Tuning a minibinder against a bacterial ACT domain protein

The target is a bacterial ACT domain-containing protein, of which the sequence shown may be a single domain.

Target sequence: MALFTMQVSLPDRPGSLGMLASAIGSAGADIRGLEVLKSEGGTGYDQITVAVPGTDPSDLVEILNSIGGVEVLSIEPVAN

The starting design is a helical minibinder of 84 residues: MSREEKIKELLRKILEIVEKANEKPSEEMIEKVEKIIEKIENGEEISDSELDSVIDLLIENLDGLSHKATVKAIKIIIQIRKLQ

Backbone model:
Amino acid sequence: MALFTMQVSLPDRPGSLGMLASAIGSAGADIRGLEVLKSEGGTGYDQITVAVPGTDPSDLVEILNSIGGVEVLSIEPVAN
Amino acid sequence: MSREEKIKELLRKILEIVEKANEKPSEEMIEKVEKIIEKIENGEEISDSELDSVIDLLIENLDGLSHKATVKAIKIIIQIRKLQ
């Protein structure tokens, strides 16, 4: 598995982050870190570190972007 | 504190968070967490496979929590994964 850090936006309401975490898990990725960045105008911004099967996170990114109100703003490999 | 005692403490914290939610947690999740706690209290070791299984079930039960409660639960899950 390979580590990536992504910044995501999602609705700032009950259930949104839990649904996002469930979607990450369903895509075969493990959540390895979480940092709350900010909340602005009903939108939450989080930095999430994930371990992804293989070396290509594009399937994960596509899945997450398909969720209403969710956007992957950036994704970067975790450098040593 | 032993690995199993840390796991037990972390699982109890998550259970407390989920049980206080506005939506009822699944009975399956509650039973699985309680079984693992019972095994630890009986002196049993918990395999990484058992931890993976309970973590998956815990994550499936987060969608009913407030954002703040979900952040707390996920941070505890991260701590459990560090014990694997």
């Amino acid at each position: 598995m390979a580590l990536f850090t992504m910044q995501v936006s999602l609705p700032d309401r009950p259930g949104s982050l839990g649904m996002l975490a469930s979607a990450i898990g369903s895509a075969g990725a493990d959540i390895r870190g979480l940092e709350v960045l900010k909340s602005e105008g009903g939108t939450g911004y989080d930095q999430i570190t994930v371990a992804v099967p293989g070396t290509d996170p594009s399937d994960l990114v596509e899945i997450l972007n398909s969720i209403g109100g969710v956007e992957v703003l950036s994704i970067e490999p975790v450098a040593n | 504190m032993s690995r199993e005692e840390k796991i037990k403490e972390l699982l109890r914290k998550i259970l407390e968070i989920v049980e206080k939610a506005n939506e009822k947690p699944s009975e399956e999740m509650i039973e699985k967490v309680e079984k693992i706690i019972e095994k630890i209290e009986n002196g049993e070791e918990i395999s990484d496979s058992e931890l993976d299984s309970v973590i998956d079930l815990l994550i499936e039960n987060l969608d009913g929590l407030s954002h703040k409660a979900t952040v707390k639960a996920i941070k505890i899950i991260i701590q459990i994964r560090k014990l694997q």

The site on the target spans a helix bearing L17, G18, M19, A21 and S22, the loop before it, and neighboring strands that include D30 through L34 and V36. It mixes hydrophobic side chains with the acidic D12, D30 and D46.

Every structure and binding effect described here is a computed estimate, presumably reasonable but not measured. Each mutant is built from and compared with the best design so far, called the incumbent. All replacements are in the binder.

1. The first mutant changes L to E at position 65, in the loop between the third and fourth helices. The starting design has no reliable placement on the target, so the leucine's partners are unknown. The replacement is predicted to impair binding and is discarded. The mutant cannot be placed reliably either, leaving no contacts to explain the result.

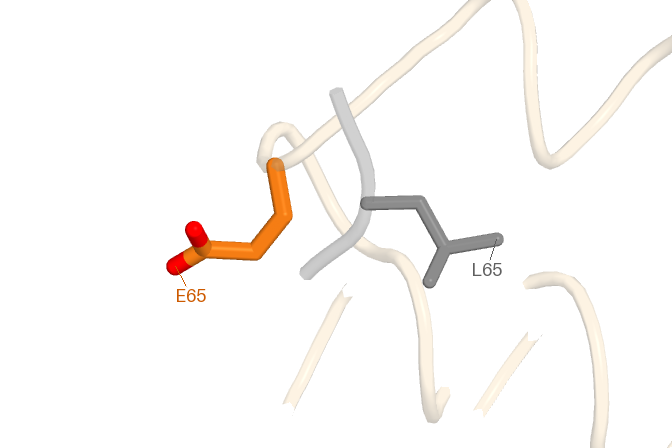
L to E at position 65 in overlay, with the old side chain gray and the new one orange; target residues, blue in close-ups, are too distant to appear. These views use one predicted model apiece and draw its polar contacts as dashes; the text follows the consensus of the predictions, so the two can differ.

2. This mutant combines E to L at position 60 in the third helix, L to Q at position 62 in the loop, and T to V at position 70 in the fourth helix. None of the old residues has known partners. Predicted binding is reduced, and the starting design stays. The docking remains uncertain, and no single replacement can be blamed.

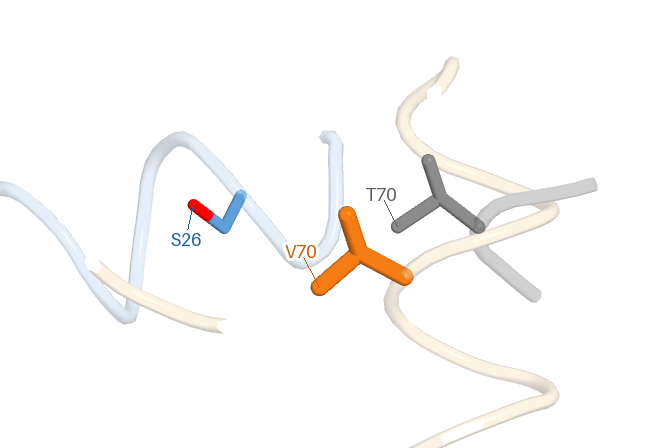
T to V at position 70 in overlay, with target S26.

3. Near the end of the fourth helix, R to N at position 81 exchanges a long, positive side chain of unknown contacts for a short, neutral one. Predicted binding is essentially unchanged, and arginine is retained. With neither design settled on the target, this says little about what the position needs.

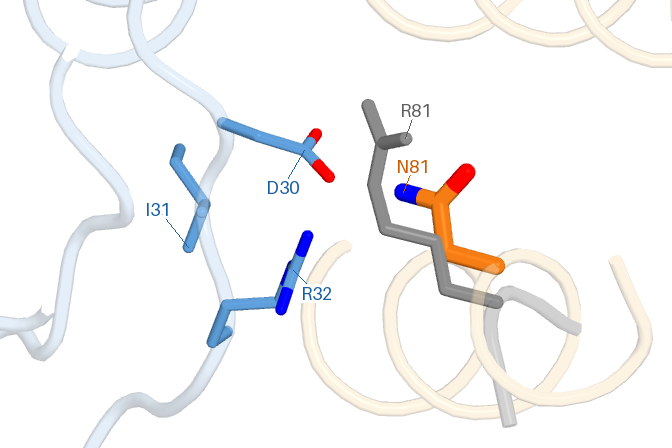
R to N at position 81, with target D30, I31 and R32.

4. T to Q at position 70 puts a longer polar side chain in place of a threonine whose partners are undetermined. The change is computed to be unfavorable and is dropped. No trustworthy arrangement of the complex emerges to show why.

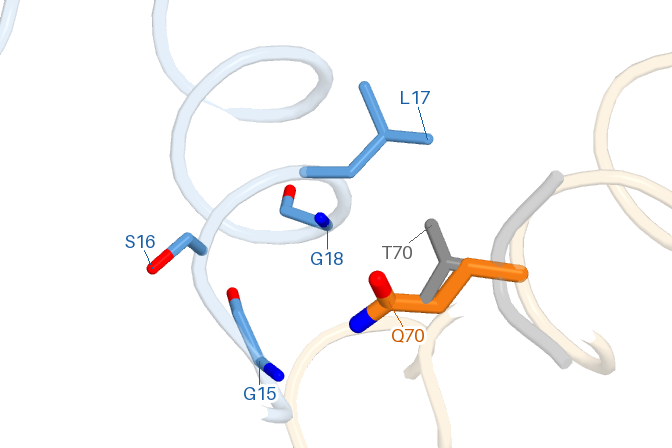
T to Q at position 70, with target G15, S16, L17 and G18.

5. Three hydrophobic residues without assignable contacts grow larger: I to W at position 59 in the third helix, L to W at position 65, and V to I at position 71 in the fourth helix. The mutant is predicted to bind worse and is set aside. Its placement is still unclear, and the individual effects cannot be separated.

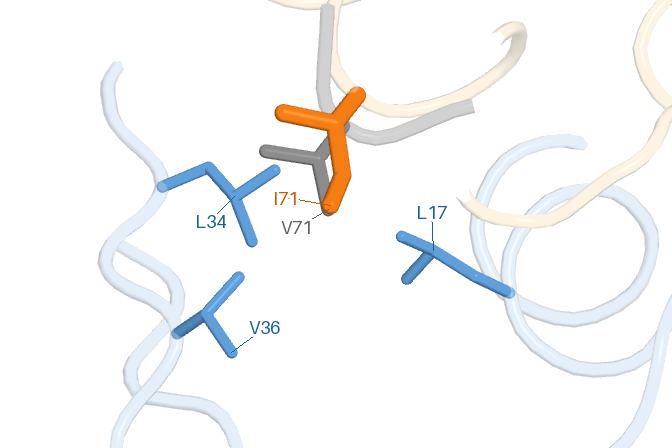
V to I at position 71, with target L17, L34 and V36.

6. I to Q at position 78 makes a hydrophobic spot on the fourth helix polar; what the isoleucine touches is unresolved. This is expected to reduce affinity, so isoleucine stays. Lost nonpolar surface could be responsible, though there is no dependable pose to support that reading.

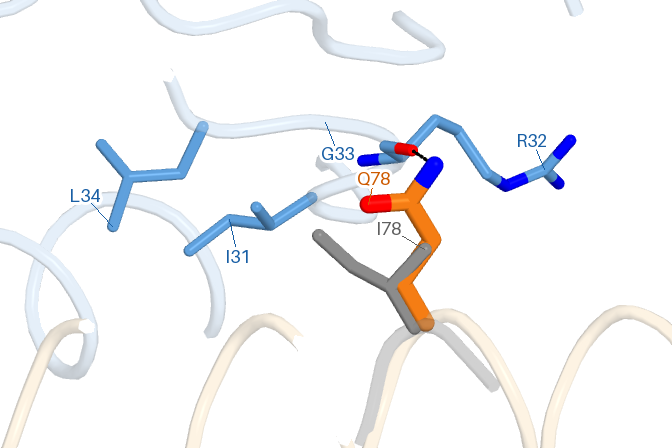
I to Q at position 78, with target I31, R32, G33 and L34.

7. L to F at position 65 comes with K to L at position 75 and I to R at position 78, both in the fourth helix. The original contacts are again unknown. The combination is predicted to impair binding and is not kept. It too lacks a well-defined docking, so the cause is open.

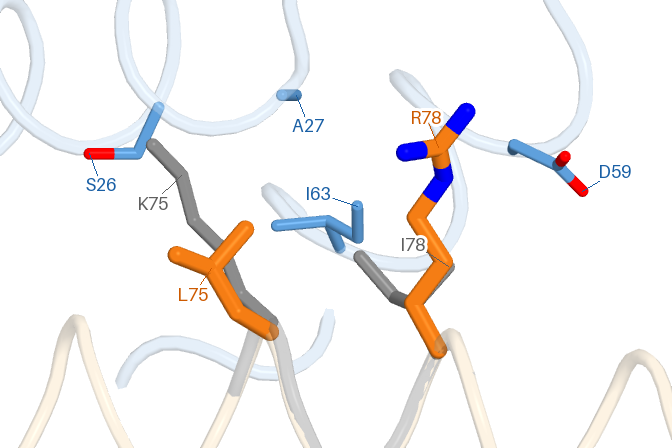
I to R at position 78 and K to L at position 75 in overlay, with target S26, A27, D59 and I63.

8. K to E at position 75 reverses the charge of a lysine with no established partner. The replacement is predicted to improve binding, and this mutant becomes the incumbent. The binder can now be placed on the target, yet its E75 makes no consistent contact there. Contacts therefore do not explain the gain, although an indirect electrostatic effect is conceivable.

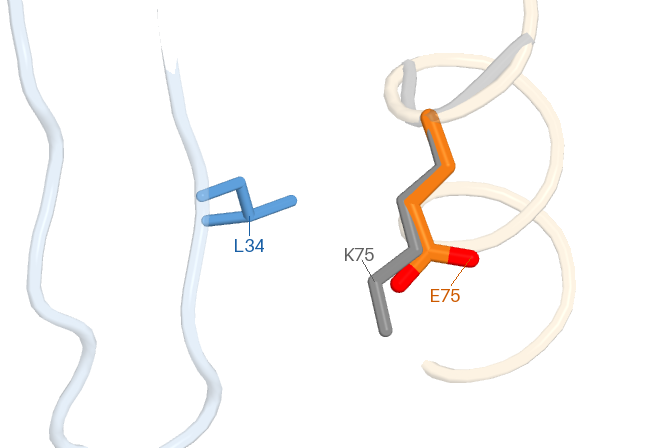
K to E at position 75, with target L34.

9. This mutant carries I to K at position 30 in the second helix, D to T at position 63 in the loop, and H to R at position 67 in the fourth helix. Binder I30 has no regular target partner, and D63 only grazes target G15. Binder H67 rests against target L17 and V36 and hydrogen bonds to D46. Predicted binding is greatly improved, and all three replacements pass into the new incumbent. Binder R67 forms salt bridges with target D12 and D46, binder T63 lies against target M19, and K30 stays out of the interface. Arginine is longer than histidine and more reliably positive, which suits a pair of acidic partners. It is a plausible source of the gain, but it is not tested alone.

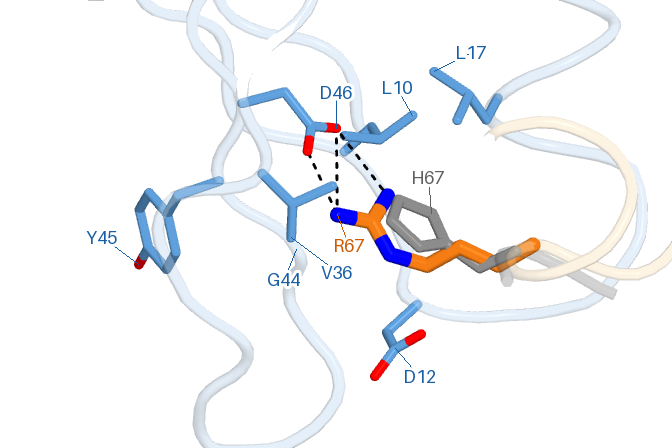
H to R at position 67, with target L10, D12, L17, V36, G44, Y45 and D46.

10. D to S at position 52 in the third helix and G to K at position 64 in the loop accompany V to I at position 71. Of the old residues, only V71 consistently touches the target, at L34 and V36. The set is expected to enhance affinity and is carried forward whole. Binder I71 keeps those partners and also reaches target L17, while S52 and K64 make no lasting contact. Isoleucine's extra carbon may fill the hydrophobic patch better, though the other replacements could contribute. The same change appears in the unfavorable mutant 5, a reminder that a group's outcome is no verdict on each member.

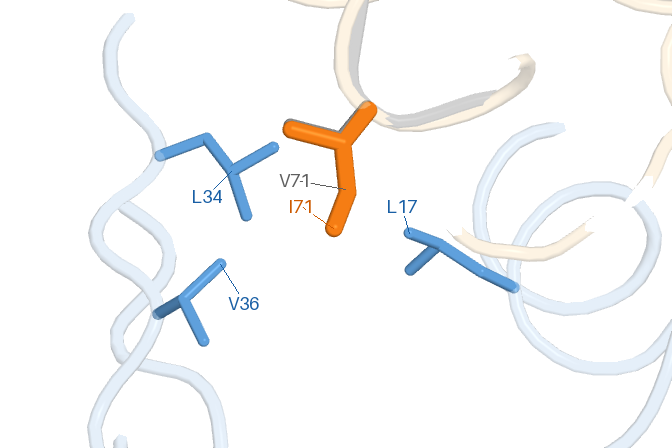
V to I at position 71, shown with target L17, L34 and V36.

11. I to A at position 59 shortens a side chain that sits against A21 and S22 on the target helix. The mutant is predicted to bind far worse and is rejected. Binder A59 only brushes target G18 and S22, while binder I74 picks up contact with target A21. Alanine is probably too small to cover this part of the helix, and the added contact does not appear to compensate.

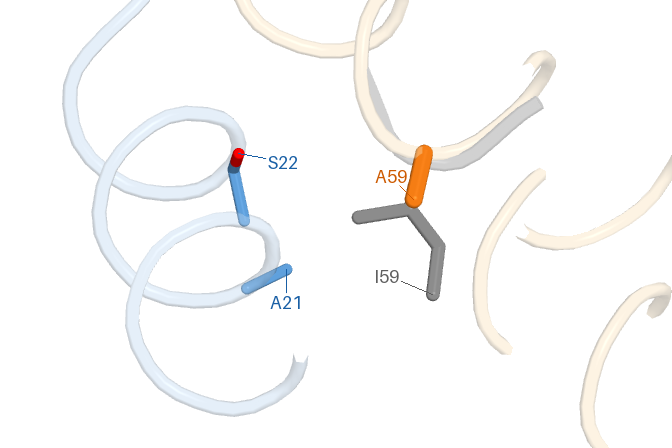
I to A at position 59, with target A21 and S22.

12. L to N at position 62 puts a polar amide in the loop, where leucine makes only light contact with target G18. The replacement is computed to be strongly unfavorable, and the incumbent stands. The binder no longer has a reliable placement. So slight a contact hardly explains this; the leucine may instead support the binder's own loop structure.

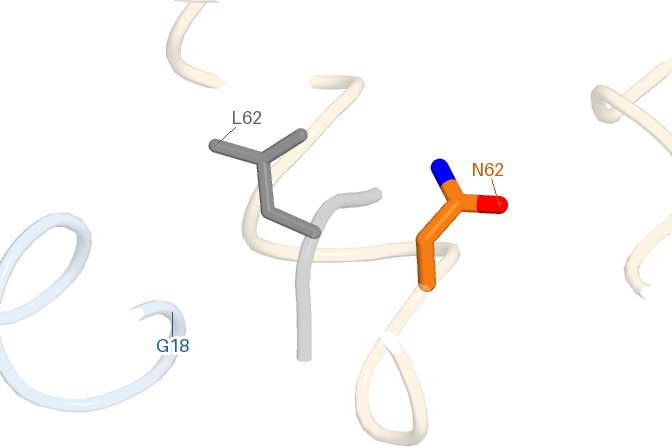
L to N at position 62 in overlay, with target G18.

13. L to K at position 11 and E to D at position 16, both in the first helix, join I to A at position 59. Only I59 has steady target partners, A21 and S22. Predicted binding is sharply reduced, and nothing is kept. Binder A59 retains just a glancing contact with target S22. Given mutant 11, the alanine could account for the loss, though harm from the other changes is not excluded.

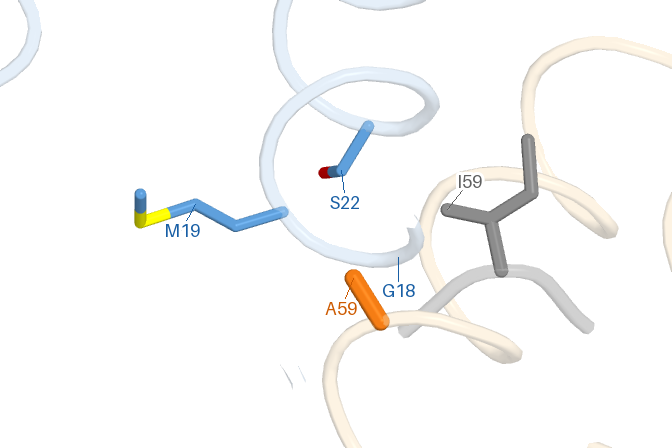
I to A at position 59 in overlay, with target G18, M19 and S22.

14. E to D at position 16 now appears alone, shortening an acidic side chain that does not engage the target. Predicted binding is about the same, and the incumbent keeps its glutamate. Aspartate finds no stable partner either, suggesting that this replacement contributes little to the outcome of mutant 13.

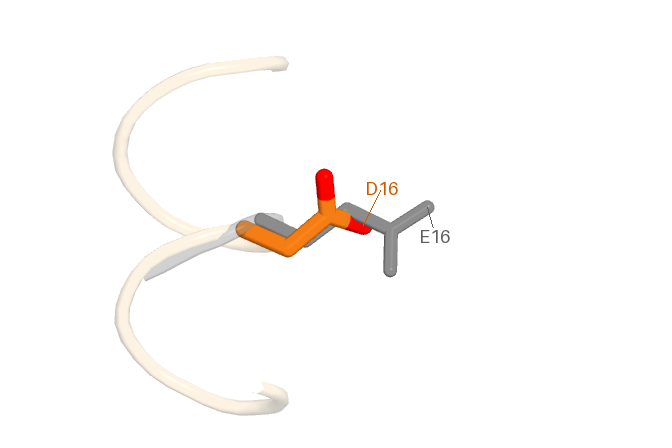
E to D at position 16, with no target residue near enough to draw.

15. V to L at position 18 in the first helix and P to V at position 25 in the following loop are combined with I to A at position 59. Binder V18 and P25 lie outside the interface, whereas I59 meets target A21 and S22. The mutant is expected to reduce affinity greatly and is discarded. None of the new residues holds a target contact, although binder T63 now leans on target G18. Loss of the isoleucine's packing is again the simplest explanation.

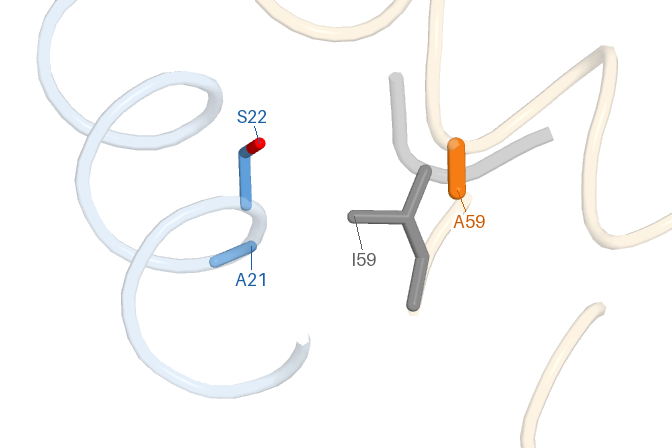
I to A at position 59, shown with target A21 and S22.

16. The replacements here are L to Y at position 62, I to Y at position 71, and I to M at position 74 in the fourth helix. Binder L62 skims target G18; both isoleucines contact target L17 and L34, and I71 also reaches V36. The combination is predicted to impair binding severely and is dropped. The docking becomes uncertain. Tyrosine's bulk may crowd a closely fitted surface, and flexible methionine may pack less firmly, but their shares cannot be told apart.

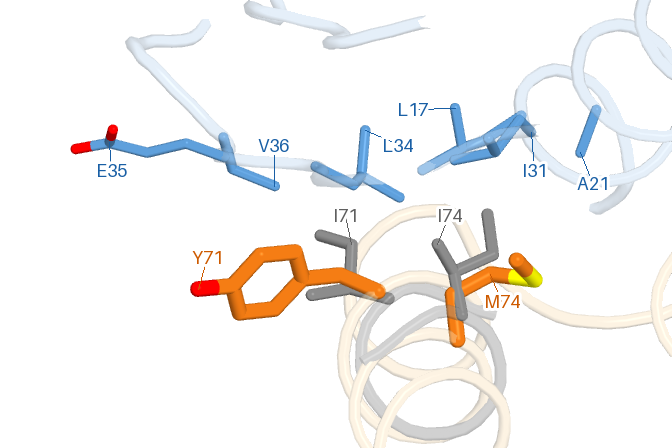
I to Y at position 71 and I to M at position 74, with target L17, A21, I31, L34, E35 and V36.

17. R to E at position 81 reverses the charge of an arginine that lies against target D30 and forms a salt bridge with it. The mutant is predicted to bind worse, so arginine remains. Binder E81 places a negative charge close to target D30, probably turning attraction into repulsion. The neutral result for asparagine in mutant 3 is compatible with this, since asparagine adds no like charge and that design has no well-defined interface to lose.

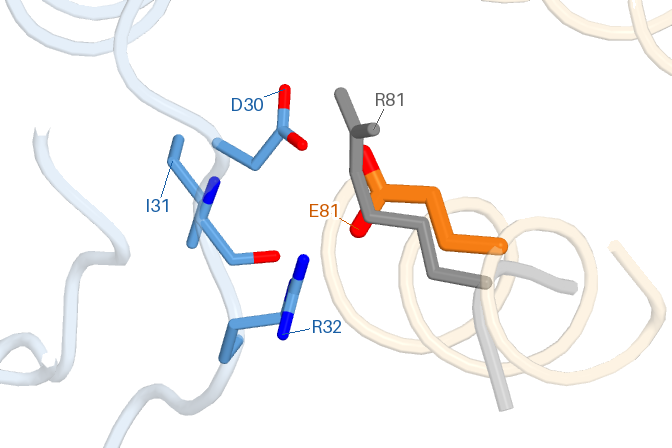
R to E at position 81, with target D30, I31 and R32.

18. R to L at position 67, T to V at position 70 and R to E at position 81 all alter the fourth helix. In the incumbent, R67 pairs with target D12 and D46, T70 rests on target L17, and R81 pairs with target D30. The set is computed to be highly unfavorable and is not adopted. No dependable pose remains. Losing salt bridges at both ends of the helix is a likely cause, though the valine's part is unknown.

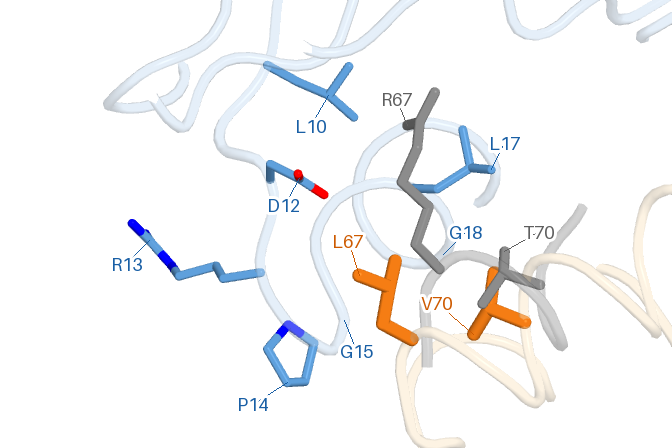
R to L at position 67 and T to V at position 70, with target L10, D12, R13, P14, G15, L17 and G18.

The best design overall is mutant 10, which is predicted to bind far better than the start and has a confidently modelled interface. It carries K30, S52, T63, K64, R67, I71 and E75 in place of the original binder residues.

Final sequence: MSREEKIKELLRKILEIVEKANEKPSEEMKEKVEKIIEKIENGEEISDSELSSVIDLLIENLTKLSRKATIKAIEIIIQIRKLQ

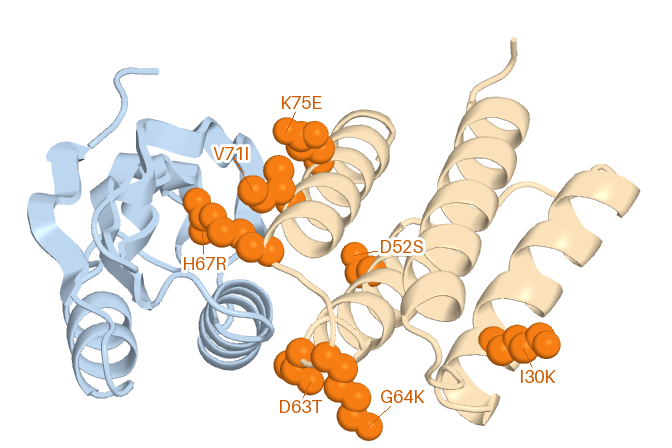
The final complex, with the target pale blue, the binder pale orange, and side chains that differ from the start as orange spheres.

Against this target, the predictions favor a binder helix with a hydrophobic middle and a positive charge near each end. In the middle, binder I71 and I74 cover target L17 and L34, with I71 extending to V36. Binder T70 also meets target L17, and binder I78 lies along target I31, R32 and G33. Medium-sized, branched side chains appear to suit this surface. At the ends, arginine at position 67 pairs with target D12 and D46, and arginine at position 81 with target D30.

Beside that helix, the predictions favor a substantial aliphatic side chain, isoleucine, at position 59 against target A21 and S22. In the loop, binder L65 hydrogen bonds backbone to backbone with target G15, and leucine at position 62 is worth keeping despite its slight contact. Glutamate is preferred to lysine at position 75, for reasons the contacts do not reveal.

The predictions argue against alanine at position 59, asparagine at position 62 and a negative charge facing target D30. With less certainty, because the changes come in groups, they also discourage tyrosine at position 71 and giving up the arginine at position 67.